# Reading a nanobody's interface with guanylate kinase

The target is a bacterial guanylate kinase: MKGIPYIVSAPSGAGKSTLCNMAVDFFSDLRHSISYTTRPPRQGEINGVEYHFIDGPAFERMAKTGEFLEYAGVHGKRYGTSGKDLEMLLAAGKSAMLDIDVQGAASIKKTLSNAVYIFILPPSLEVCEQRLIKRGKDNPEDIKRRVAAAREEINNASGYDYIIINDDLVAAFEKLKAIIIAESSKRERMAEKVNKAFGINVK

The starting binder is a 117-residue nanobody: QLQLVESGGGLVQAGGSMRLSCAASGSFGRGKRGWHRQAPGKQRELVAAIHFDKIYYDDSVKGRFTISRDNTKNTVYLQMNSLKVEDTAVYYCARVEREHYDSEFYWGQGTQVTVSS

Computed backbone of the complex, before any changes:
């Protein structure tokens, strides 16, 4: 059976990365999509594990030849999702977790019709701000800017198939597990297996 | 919230063996786990990593070190055989998590391994 692409987006402070990592840890047939980047590997990173680390000219060639489903610039570096790599993963029967922002998700939606779109929210913008403050990684001006960006991102939730509010991490993860299990059991995804096993024509 | 605790370090003679353990306070899962080391005056370097079914070793330890994982105990191991004086370092357990367009390393406190000639 072909794997399922899961597109997961969230504003800063929503716990997206934690939930996605928990899902990949839980489901043996689920993998993170491995993005391409122009940033150099940090000490301890392995090419093909955290990212495919490539130079600028190679990235531009992939972009110009239509190899990316989406790509973006972040702090002067480029990041992209390979459509070919994704298709190979799905054809091997592995589902893919794509942890990307709303702009990347919008780009992917134009070309990837069978994906499942999940939006993760904090319980409120106030909680989002409090989580960013408690992290201690940002000054007050940066926190204000991140909360404003989060408000803008939340306005894009209408384009998603599912919304998960992450108040309690365990409860939020149960919902994410439920979505992944349910999507794998949809009639149209199961049809080929059932038809072959029983000699019938479910559509 | 995840905490990593290394154990098993100490003093060993060259040619000897030692096993390091790294226990996690929560699930390690199937994502990337690794052992890094930092010798005096040198930068921290990756020694071995396990990521799902894939295992990676630095060339300097291939054939001598073995990384393994026990998911039921949330523990990652490093079996070190045929130890050399050059293997003397503080060994750190690490978990790598995907964060937006970045990777985030969570480190243990480290355990000293000293190989005497």
């Amino acid at each position: 059976m072909k794997g399922i692409p899961y597109i997961v987006s969230a504003p800063s402070g929503a716990g997206k990365s934690t939930l996605c990592n928990m899902a990949v840890d839980f489901f043996s047939d689920l993998r993170h999509s491995i993005s391409y980047t122009t940033r150099p590997p940090r000490q301890g990173e392995i090419n093909g594990v955290e990212y495919h680390f490539i130079d600028g000219p190679a990235f531009e060639r992939m972009a110009k030849t239509g190899e990316f489903l989406e790509y973006a610039g972040v702090h002067g570096k480029r990041y992209g999702t390979s459509g070919k790599d994704l298709e190979m993963l799905l054809a091997a029967g592995k589902s893919a977790m794509l942890d990307i922002d709303v702009q990347g998700a919008a780009s992917i939606k134009k070309t990837l019709s069978n994906a499942v779109y999940i939006f993760i929210l904090p319980p409120s913008l106030e909680v989002c701000e409090q989580r960013l403050i408690k992290r201690g990684k940002d000054n007050p001006e940066d926190i204000k800017r991140r909360v404003a960006a989060a408000r803008e991102e939340i306005n894009n939730a209408s384009g998603y198939d599912y919304i998960i509010i992450n108040d309690d991490l365990v409860a939020a993860f149960e919902k994410l597990k439920a979505i992944i299990i349910a999507e794998s059991s949809k009639r149209e995804r199961m049809a080929e297996k059932v038809n072959k096993a029983f000699g019938i024509n479910v559509k | 919230q995840l905490q990593l605790v290394e154990s098993g370090g100490g003093l060993v003679q060259a040619g000897g063996s030692m096993r390091l353990s790294c226990a996690a306070s929560g699930s390690f899962g199937r994502g990337k786990r690794g052992w890094h080391r930092q010798a005096p005056g040198k930068q921290r370097e990756l020694v071995a990593a396990i990521h799902f079914d894939k295992i990676y070793y630095d060339d300097s330890v291939k054939g001598r070190f073995t990384i393994s994982r026990d998911n039921t105990k949330n523990t990652v191991y490093l079996q070190m055989n045929s130890l050399k004086v050059e293997d003397t370092a503080v060994y750190y357990c690490a978990r790598v998590e995907r964060e937006h367009y970045d990777s985030e390393f969570y480190w243990g406190q480290g355990t000293q391994v000293t190989v005497s000639s």

The site takes in a target helix running from Lys16 to Phe26, a loop region from Arg39 to Tyr51, and strand residues including Val74, Tyr79 and Asp99. Numbering is sequential along each chain and follows no antibody scheme. Every structure and binding change here is a computational prediction, not an observation.

Each mutant is built on, and compared with, the best design so far, called the parent.

## Around the target's Arg39–Tyr51 loop

Problem: True or false: p.Ala49Val strengthens binding to the target.

Solution: False; predicted binding gets far weaker. The binder's Ala49, in CDR2, only grazes target Ile46. A branched valine may not fit here, but the mutant has no reliable modelled pose to confirm that.

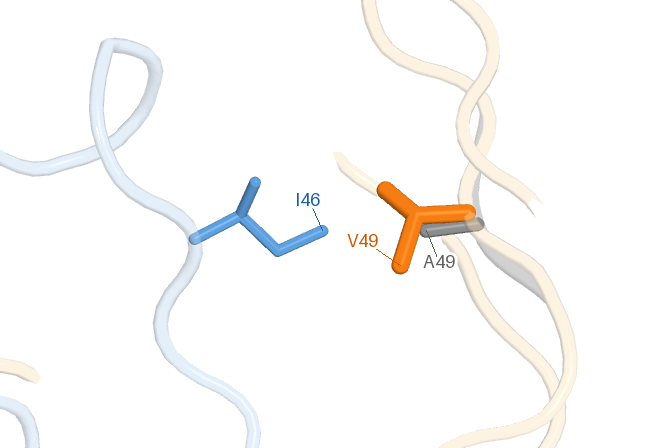
The p.Ala49Val substitution beside target Ile46, with the old side chain gray, the new one orange and the target blue. Each close-up shows one of several predicted models, with close polar atoms joined by dashes; the text counts only contacts that most of the models share.

Problem: Is p.Tyr56Arg + p.Phe105His likely to strengthen binding?

Solution: No, it is predicted to weaken it greatly. In the parent, CDR2's Tyr56 rests against target Ile46 and Val49, while CDR3's Phe105 covers target Gly44 and Glu45. More polar replacements plausibly spoil this packing, but the mutant cannot be placed confidently, and the two effects cannot be separated.

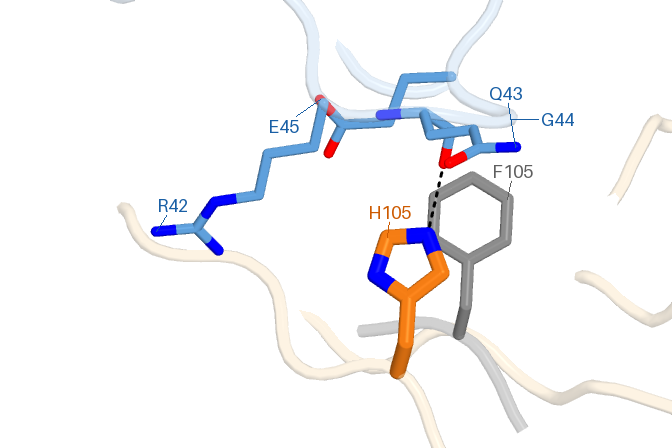
The p.Phe105His substitution with target Arg42, Gln43, Gly44 and Glu45.

Problem: Does the p.Lys32Tyr mutant bind more tightly or more loosely than the parent?

Solution: Far more loosely, by prediction. CDR1's Lys32 forms a salt bridge with target Glu50, hydrogen-bonds to the backbone of target Gly44 and leans on target Ile46. No dependable pose emerges with tyrosine, whose neutral ring cannot supply that charge pairing.

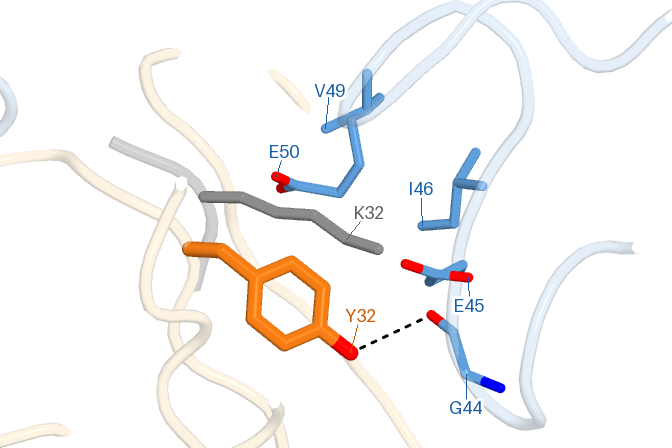
The p.Lys32Tyr substitution near target Gly44, Ile46 and Glu50.

Problem: Is p.Asp102Lys favourable or unfavourable for binding?

Solution: Unfavourable in the model. CDR3's Asp102 makes salt bridges with target Arg39 and Arg42, plus a backbone hydrogen bond to target Tyr51. Lysine loses these and brings its positive charge near target Arg146, probably turning attraction into repulsion.

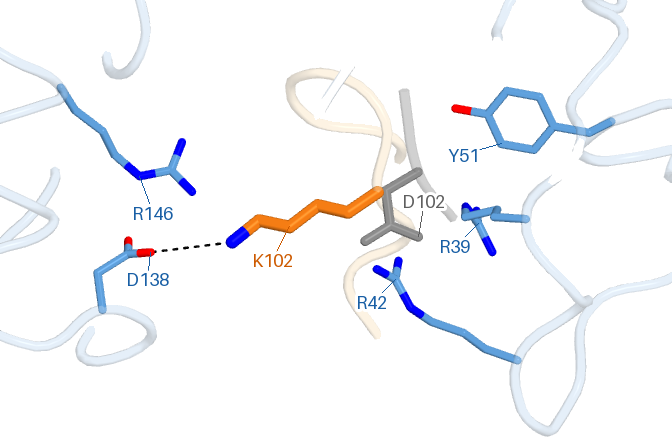
The p.Asp102Lys substitution among target Arg39, Arg42, Tyr51 and Arg146.

Problem: True or false: p.Arg98Gln would cost the binder some of its binding.

Solution: True, predicted binding drops. CDR3's Arg98 hydrogen-bonds to target Ser17, Ser33 and Ser35. The shorter glutamine instead engages target Asn21, His32 and Glu50, and binder Lys32 slips off target Ile46. The new contacts apparently do not repay the losses.

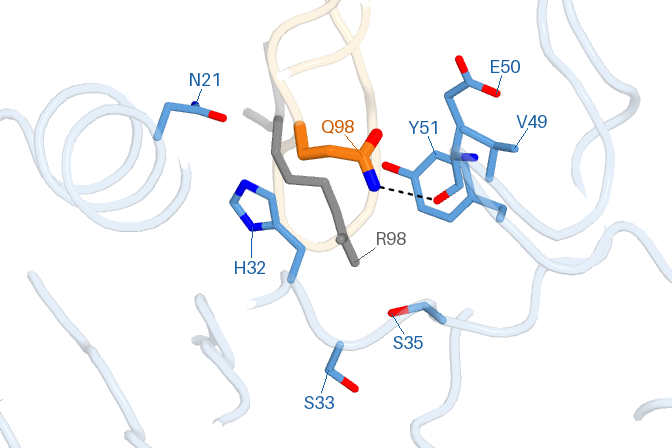
The p.Arg98Gln substitution with target Asn21, His32, Ser33, Ser35 and Glu50.

Problem: How does binding shift, if at all, with p.Ala49Tyr + p.Phe105Gln?

Solution: Computed binding shifts sharply downward, leaving no trustworthy pose. The binder gains a bulky ring where alanine just brushed target Ile46, and loses the ring that lay over target Gly44 and Glu45. Either change, or both, could be responsible.

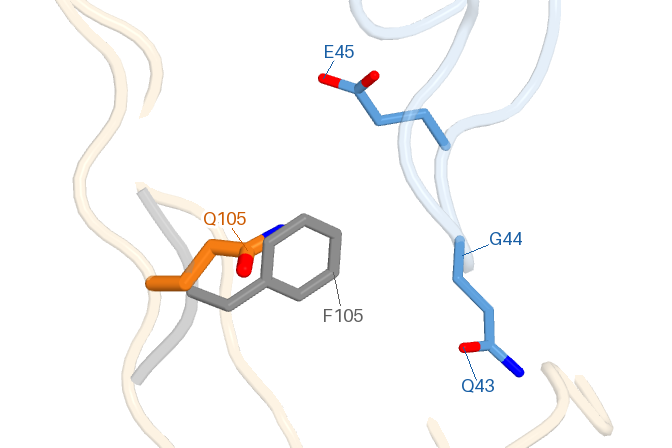
The p.Phe105Gln substitution near target Gln43, Gly44 and Glu45, with the mutant laid onto the parent's pose.

Problem: True or false: p.Tyr56Asn strengthens binding.

Solution: False; modelled binding is much weaker, and the pose becomes uncertain. Small, polar asparagine probably cannot cover the hydrophobic patch of target Ile46 and Val49 as the binder's tyrosine does. This time Tyr56 changes alone, so it matters in its own right.

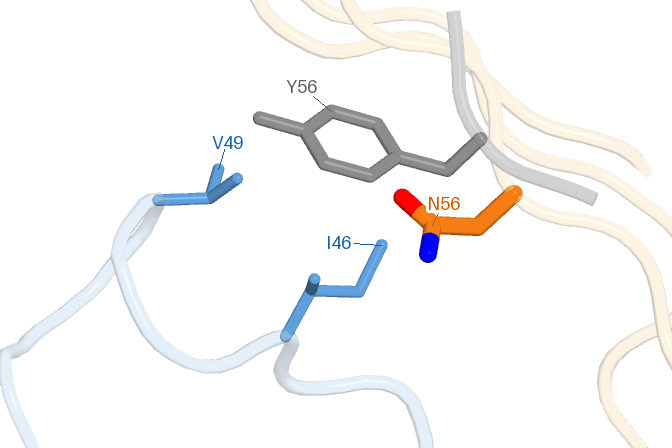
The p.Tyr56Asn substitution facing target Ile46 and Val49.

## Along the target's Lys16–Phe26 helix

Problem: Is p.Arg30Lys likely to strengthen binding?

Solution: No, it is predicted to be neutral. This CDR1 position keeps its backbone hydrogen bond to target Asp25, which needs no particular side chain. Packing against target Ser28 disappears, while binder His100 gains a hydrogen bond to target Lys16. The starting design is still the parent.

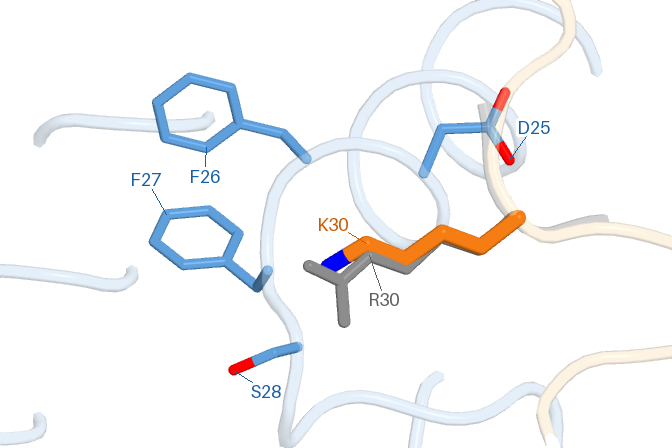
The p.Arg30Lys substitution beside target Asp25, Phe26, Phe27 and Ser28.

Problem: Does p.His100Gln make the binder hold on more tightly or more loosely?

Solution: More tightly, the model predicts. CDR3's His100 makes only glancing contacts. Glutamine hydrogen-bonds to target Lys16, sits against target Asp99 and bonds through its backbone to target Tyr51, while the backbone of binder Tyr101 reaches target Arg39. A flexible amide seems to suit these polar surroundings better than a rigid ring. This mutant becomes the parent.

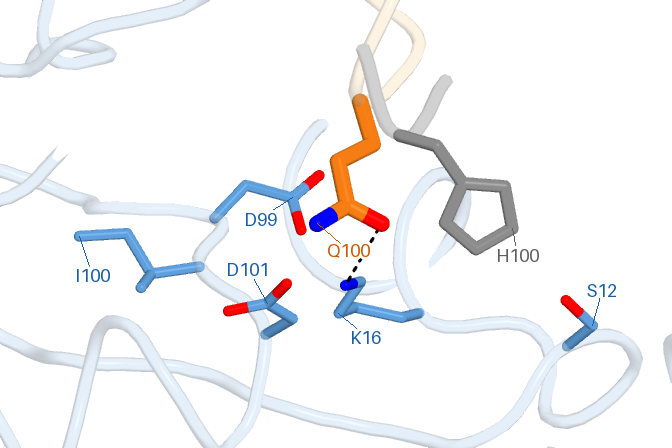
The p.His100Gln substitution with target Ser12, Lys16, Asp99 and Asp101.

Problem: State whether p.Gly31Leu is favourable or unfavourable for binding.

Solution: Favourable, as computed. In the parent, CDR1's Gly31 hardly meets target Asp25. Leucine lies across target Asn21, Val24 and Asp25 and makes a backbone hydrogen bond to that aspartate, probably filling space that glycine leaves empty. Binder Phe28, Arg30 and Glu97 also gain contacts along the helix. Leu31 is carried forward with Gln100.

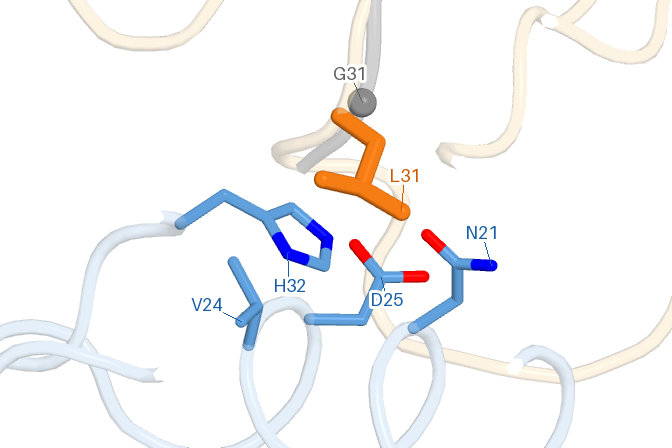
The p.Gly31Leu substitution against target Asn21, Val24, Asp25 and His32.

Problem: True or false: p.Phe28Ile would cost some binding.

Solution: False; predicted binding is retained. CDR1's Phe28 touches target Asp25 and Phe26, whereas isoleucine scarcely reaches Asp25. The ring's packing may be dispensable, or offset by a new hydrogen bond from binder Glu97 to target Thr18. The parent keeps Phe28.

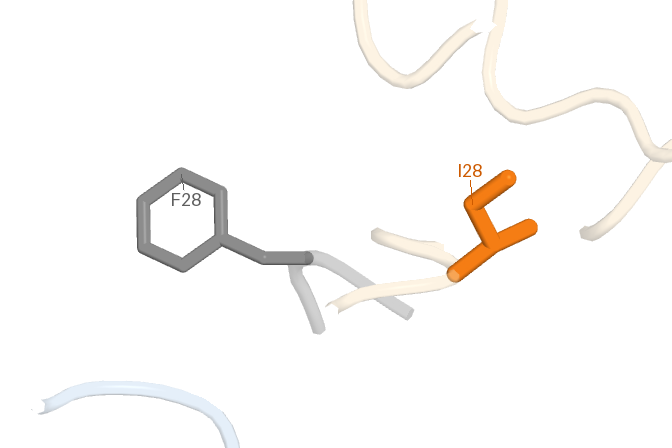
The p.Phe28Ile substitution, with the old binder laid onto the new pose and no target residue near enough to draw.

## CDR3 between the target's helix and strands

Problem: Which way, if any, does binding move with p.Asp102Tyr + p.Phe105Leu?

Solution: Downward, in the prediction. Binder Tyr102 keeps the backbone bond to target Tyr51 and adds a hydrogen bond to target Arg135, but forfeits the salt bridges to target Arg39 and Arg42. Binder Leu105 leaves target Gly44 and Glu45 and merely skims Gln43. Both losses are plausible causes.

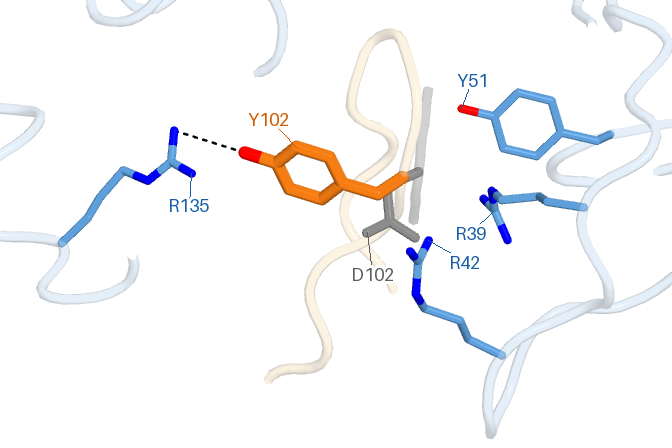
The p.Asp102Tyr substitution among target Arg39, Arg42, Tyr51 and Arg135.

Problem: True or false: p.Tyr101Ile strengthens binding.

Solution: False; computed binding falls steeply. Binder Tyr101 nestles against target Val74 and Tyr79, with backbone hydrogen bonds to target Arg39 and Tyr79. Isoleucine still touches Tyr79, but loses Val74 and trades those bonds for one to target Tyr51. Hydrophobicity alone appears unable to replace tyrosine's reach and shape.

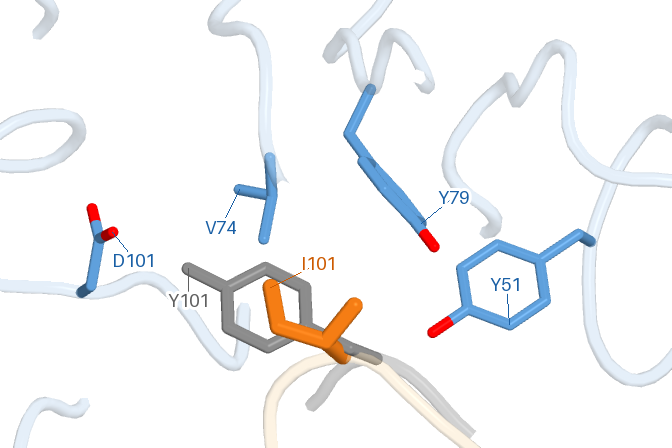
The p.Tyr101Ile substitution with target Tyr51, Val74, Tyr79 and Asp101.

Problem: Is p.Glu97Gly likely to strengthen binding?

Solution: No, it is expected to weaken it. Binder Glu97 rests on target Asn21, which glycine can hardly reach, and binder Phe28 also loses contact with target Asp25. Besides removing packing, glycine may make CDR3 floppier.

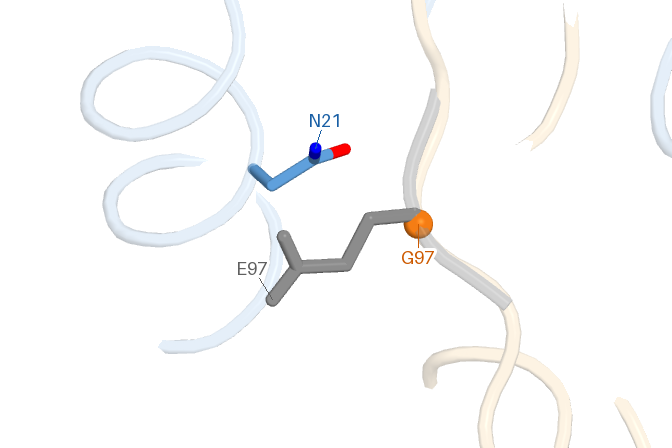
The p.Glu97Gly substitution beside target Asn21.

Problem: Does the p.Tyr101Asp mutant bind more tightly or more loosely than the parent?

Solution: Much more loosely, according to the model. The binder's new aspartate keeps contact with target Val74 and the backbone bond to target Tyr79, and adds a hydrogen bond to target His75. However, packing against Tyr79 and the bond to target Arg39 vanish. As with isoleucine, the missing aromatic ring is a likely cause.

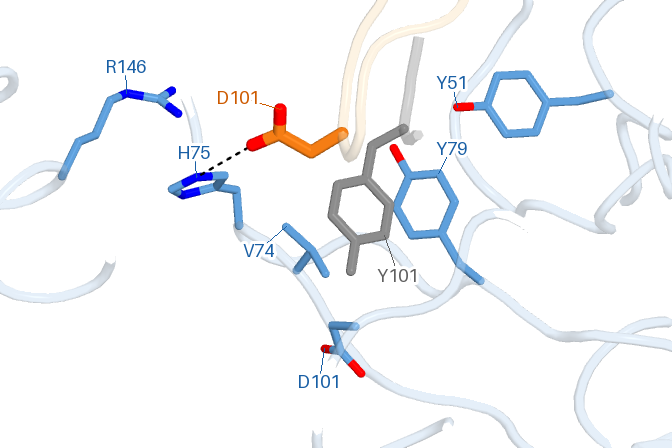
The p.Tyr101Asp substitution with target Val74, His75, Tyr79 and Asp101.

Problem: Is p.Glu97Tyr favourable or unfavourable?

Solution: Neither; the prediction looks neutral. Tyrosine lies against target Asn21 just as glutamate does. Taken with the glycine result, this suggests that binder position 97 needs a side chain to pack with more than it needs a charge. The parent still differs from the start only by Leu31 and Gln100.

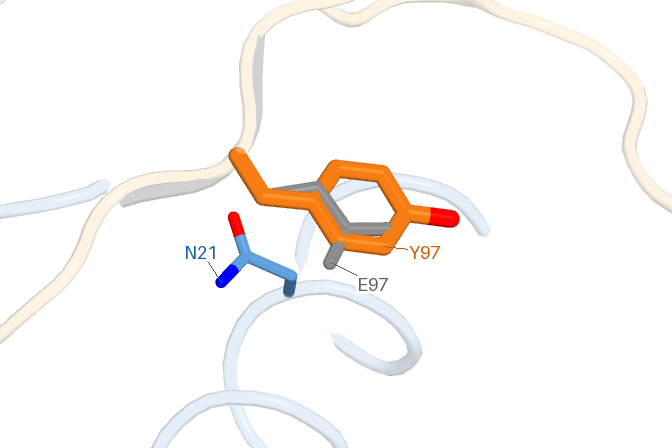
The p.Glu97Tyr substitution beside target Asn21.

## Near target Asp25, His32 and Val49

Problem: True or false: p.Gly29Ile + p.Arg98Ile would cost some binding.

Solution: False; predicted binding improves. CDR1's Ile29 keeps glycine's backbone bond to target Asp25. CDR3's Ile98 gives up hydrogen bonds to target Ser33 and Ser35, retains contacts with target Asn21 and His32, and adds packing against target Glu50. Nearby, binder Glu97 picks up target Thr18, while binder Glu99 and Gln100 lose their hydrogen bonds to target Ser17 and Lys16.

Better packing may outweigh the lost bonds, but neither substitution is tested alone. Glutamine at binder position 98 also touched Glu50 and fared worse, so that contact is not a sufficient explanation. Both isoleucines pass into the parent.

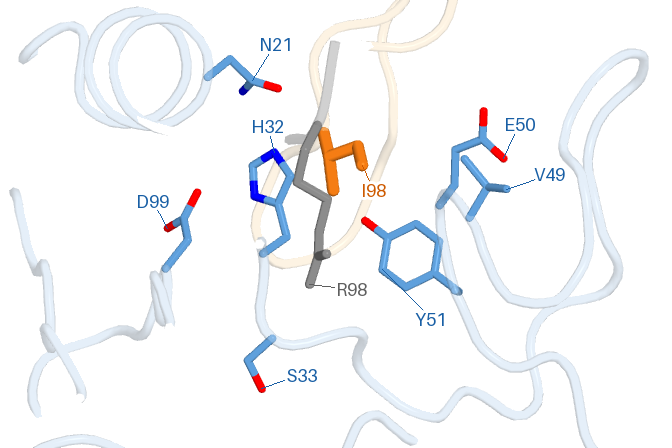
The p.Arg98Ile substitution with target Asn21, His32, Ser33 and Glu50.

Problem: How does binding shift, if at all, with p.His51Ala?

Solution: Modelled binding doesn't appreciably shift. CDR2's His51 touches target Val49, while alanine makes no lasting contact. Elsewhere, binder Phe28 gains packing along the target helix as binder Arg30, Leu31 and Glu97 lose some contacts there. The histidine's contribution seems small or compensated, and the parent is unchanged.

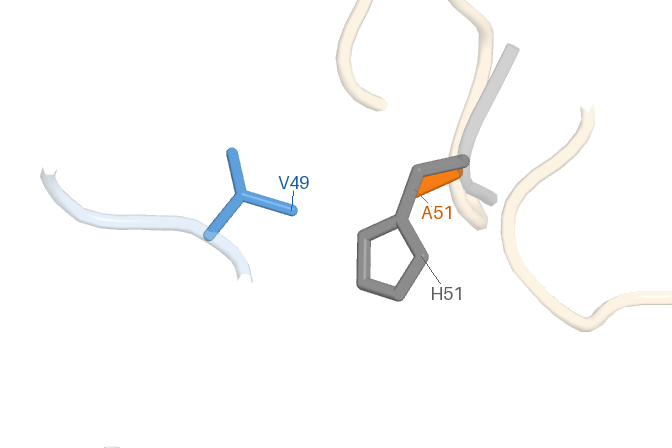
The p.His51Ala substitution beside target Val49.

## The whole interface

The best design overall carries p.Gly29Ile + p.Gly31Leu + p.Arg98Ile + p.His100Gln. It has a confidently modelled interface and is predicted to bind far better than the start.

Its sequence is: QLQLVESGGGLVQAGGSMRLSCAASGSFIRLKRGWHRQAPGKQRELVAAIHFDKIYYDDSVKGRFTISRDNTKNTVYLQMNSLKVEDTAVYYCARVEIEQYDSEFYWGQGTQVTVSS

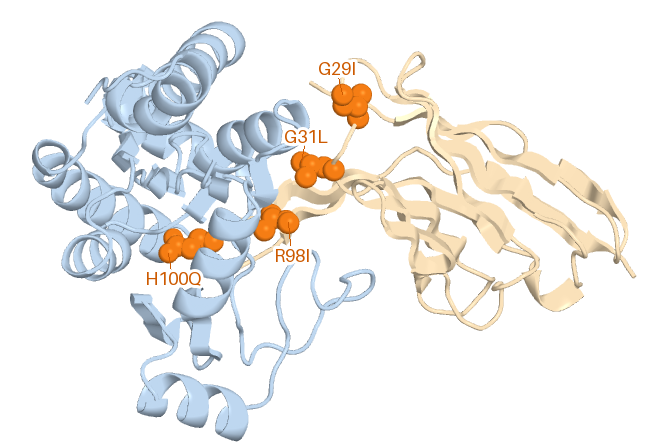
The final complex, with the target pale blue, the binder pale orange and side chains that differ from the start as orange spheres.

What does this target want from a binder? In CDR3, the predictions favor a flexible, polar glutamine at position 100, which in the final design lies against target Asp99, Ile100 and Asp101. They favor tyrosine at 101, against target Val74 and Tyr79, and an acidic residue at 102, facing target Arg42.

Over the target's Gly44–Glu50 stretch, they favor a binder with a positive Lys32, an aromatic Tyr56 and a small Ala49. Binder Phe105 looks worth keeping too, although it only ever changes alongside another residue. Against the target helix, they favor a hydrophobic leucine at binder position 31 and a side chain at 97 large enough to reach target Asn21. The binder's isoleucines at 29 and 98 are supported only as a pair, and its positions 28, 30 and 51 tolerate the substitutions tried.

The predictions argue against adding bulk at binder position 49, removing the rings at 56 or 101, neutralizing Lys32, reversing the charge at 102, and placing glycine at 97 or glutamine at 98.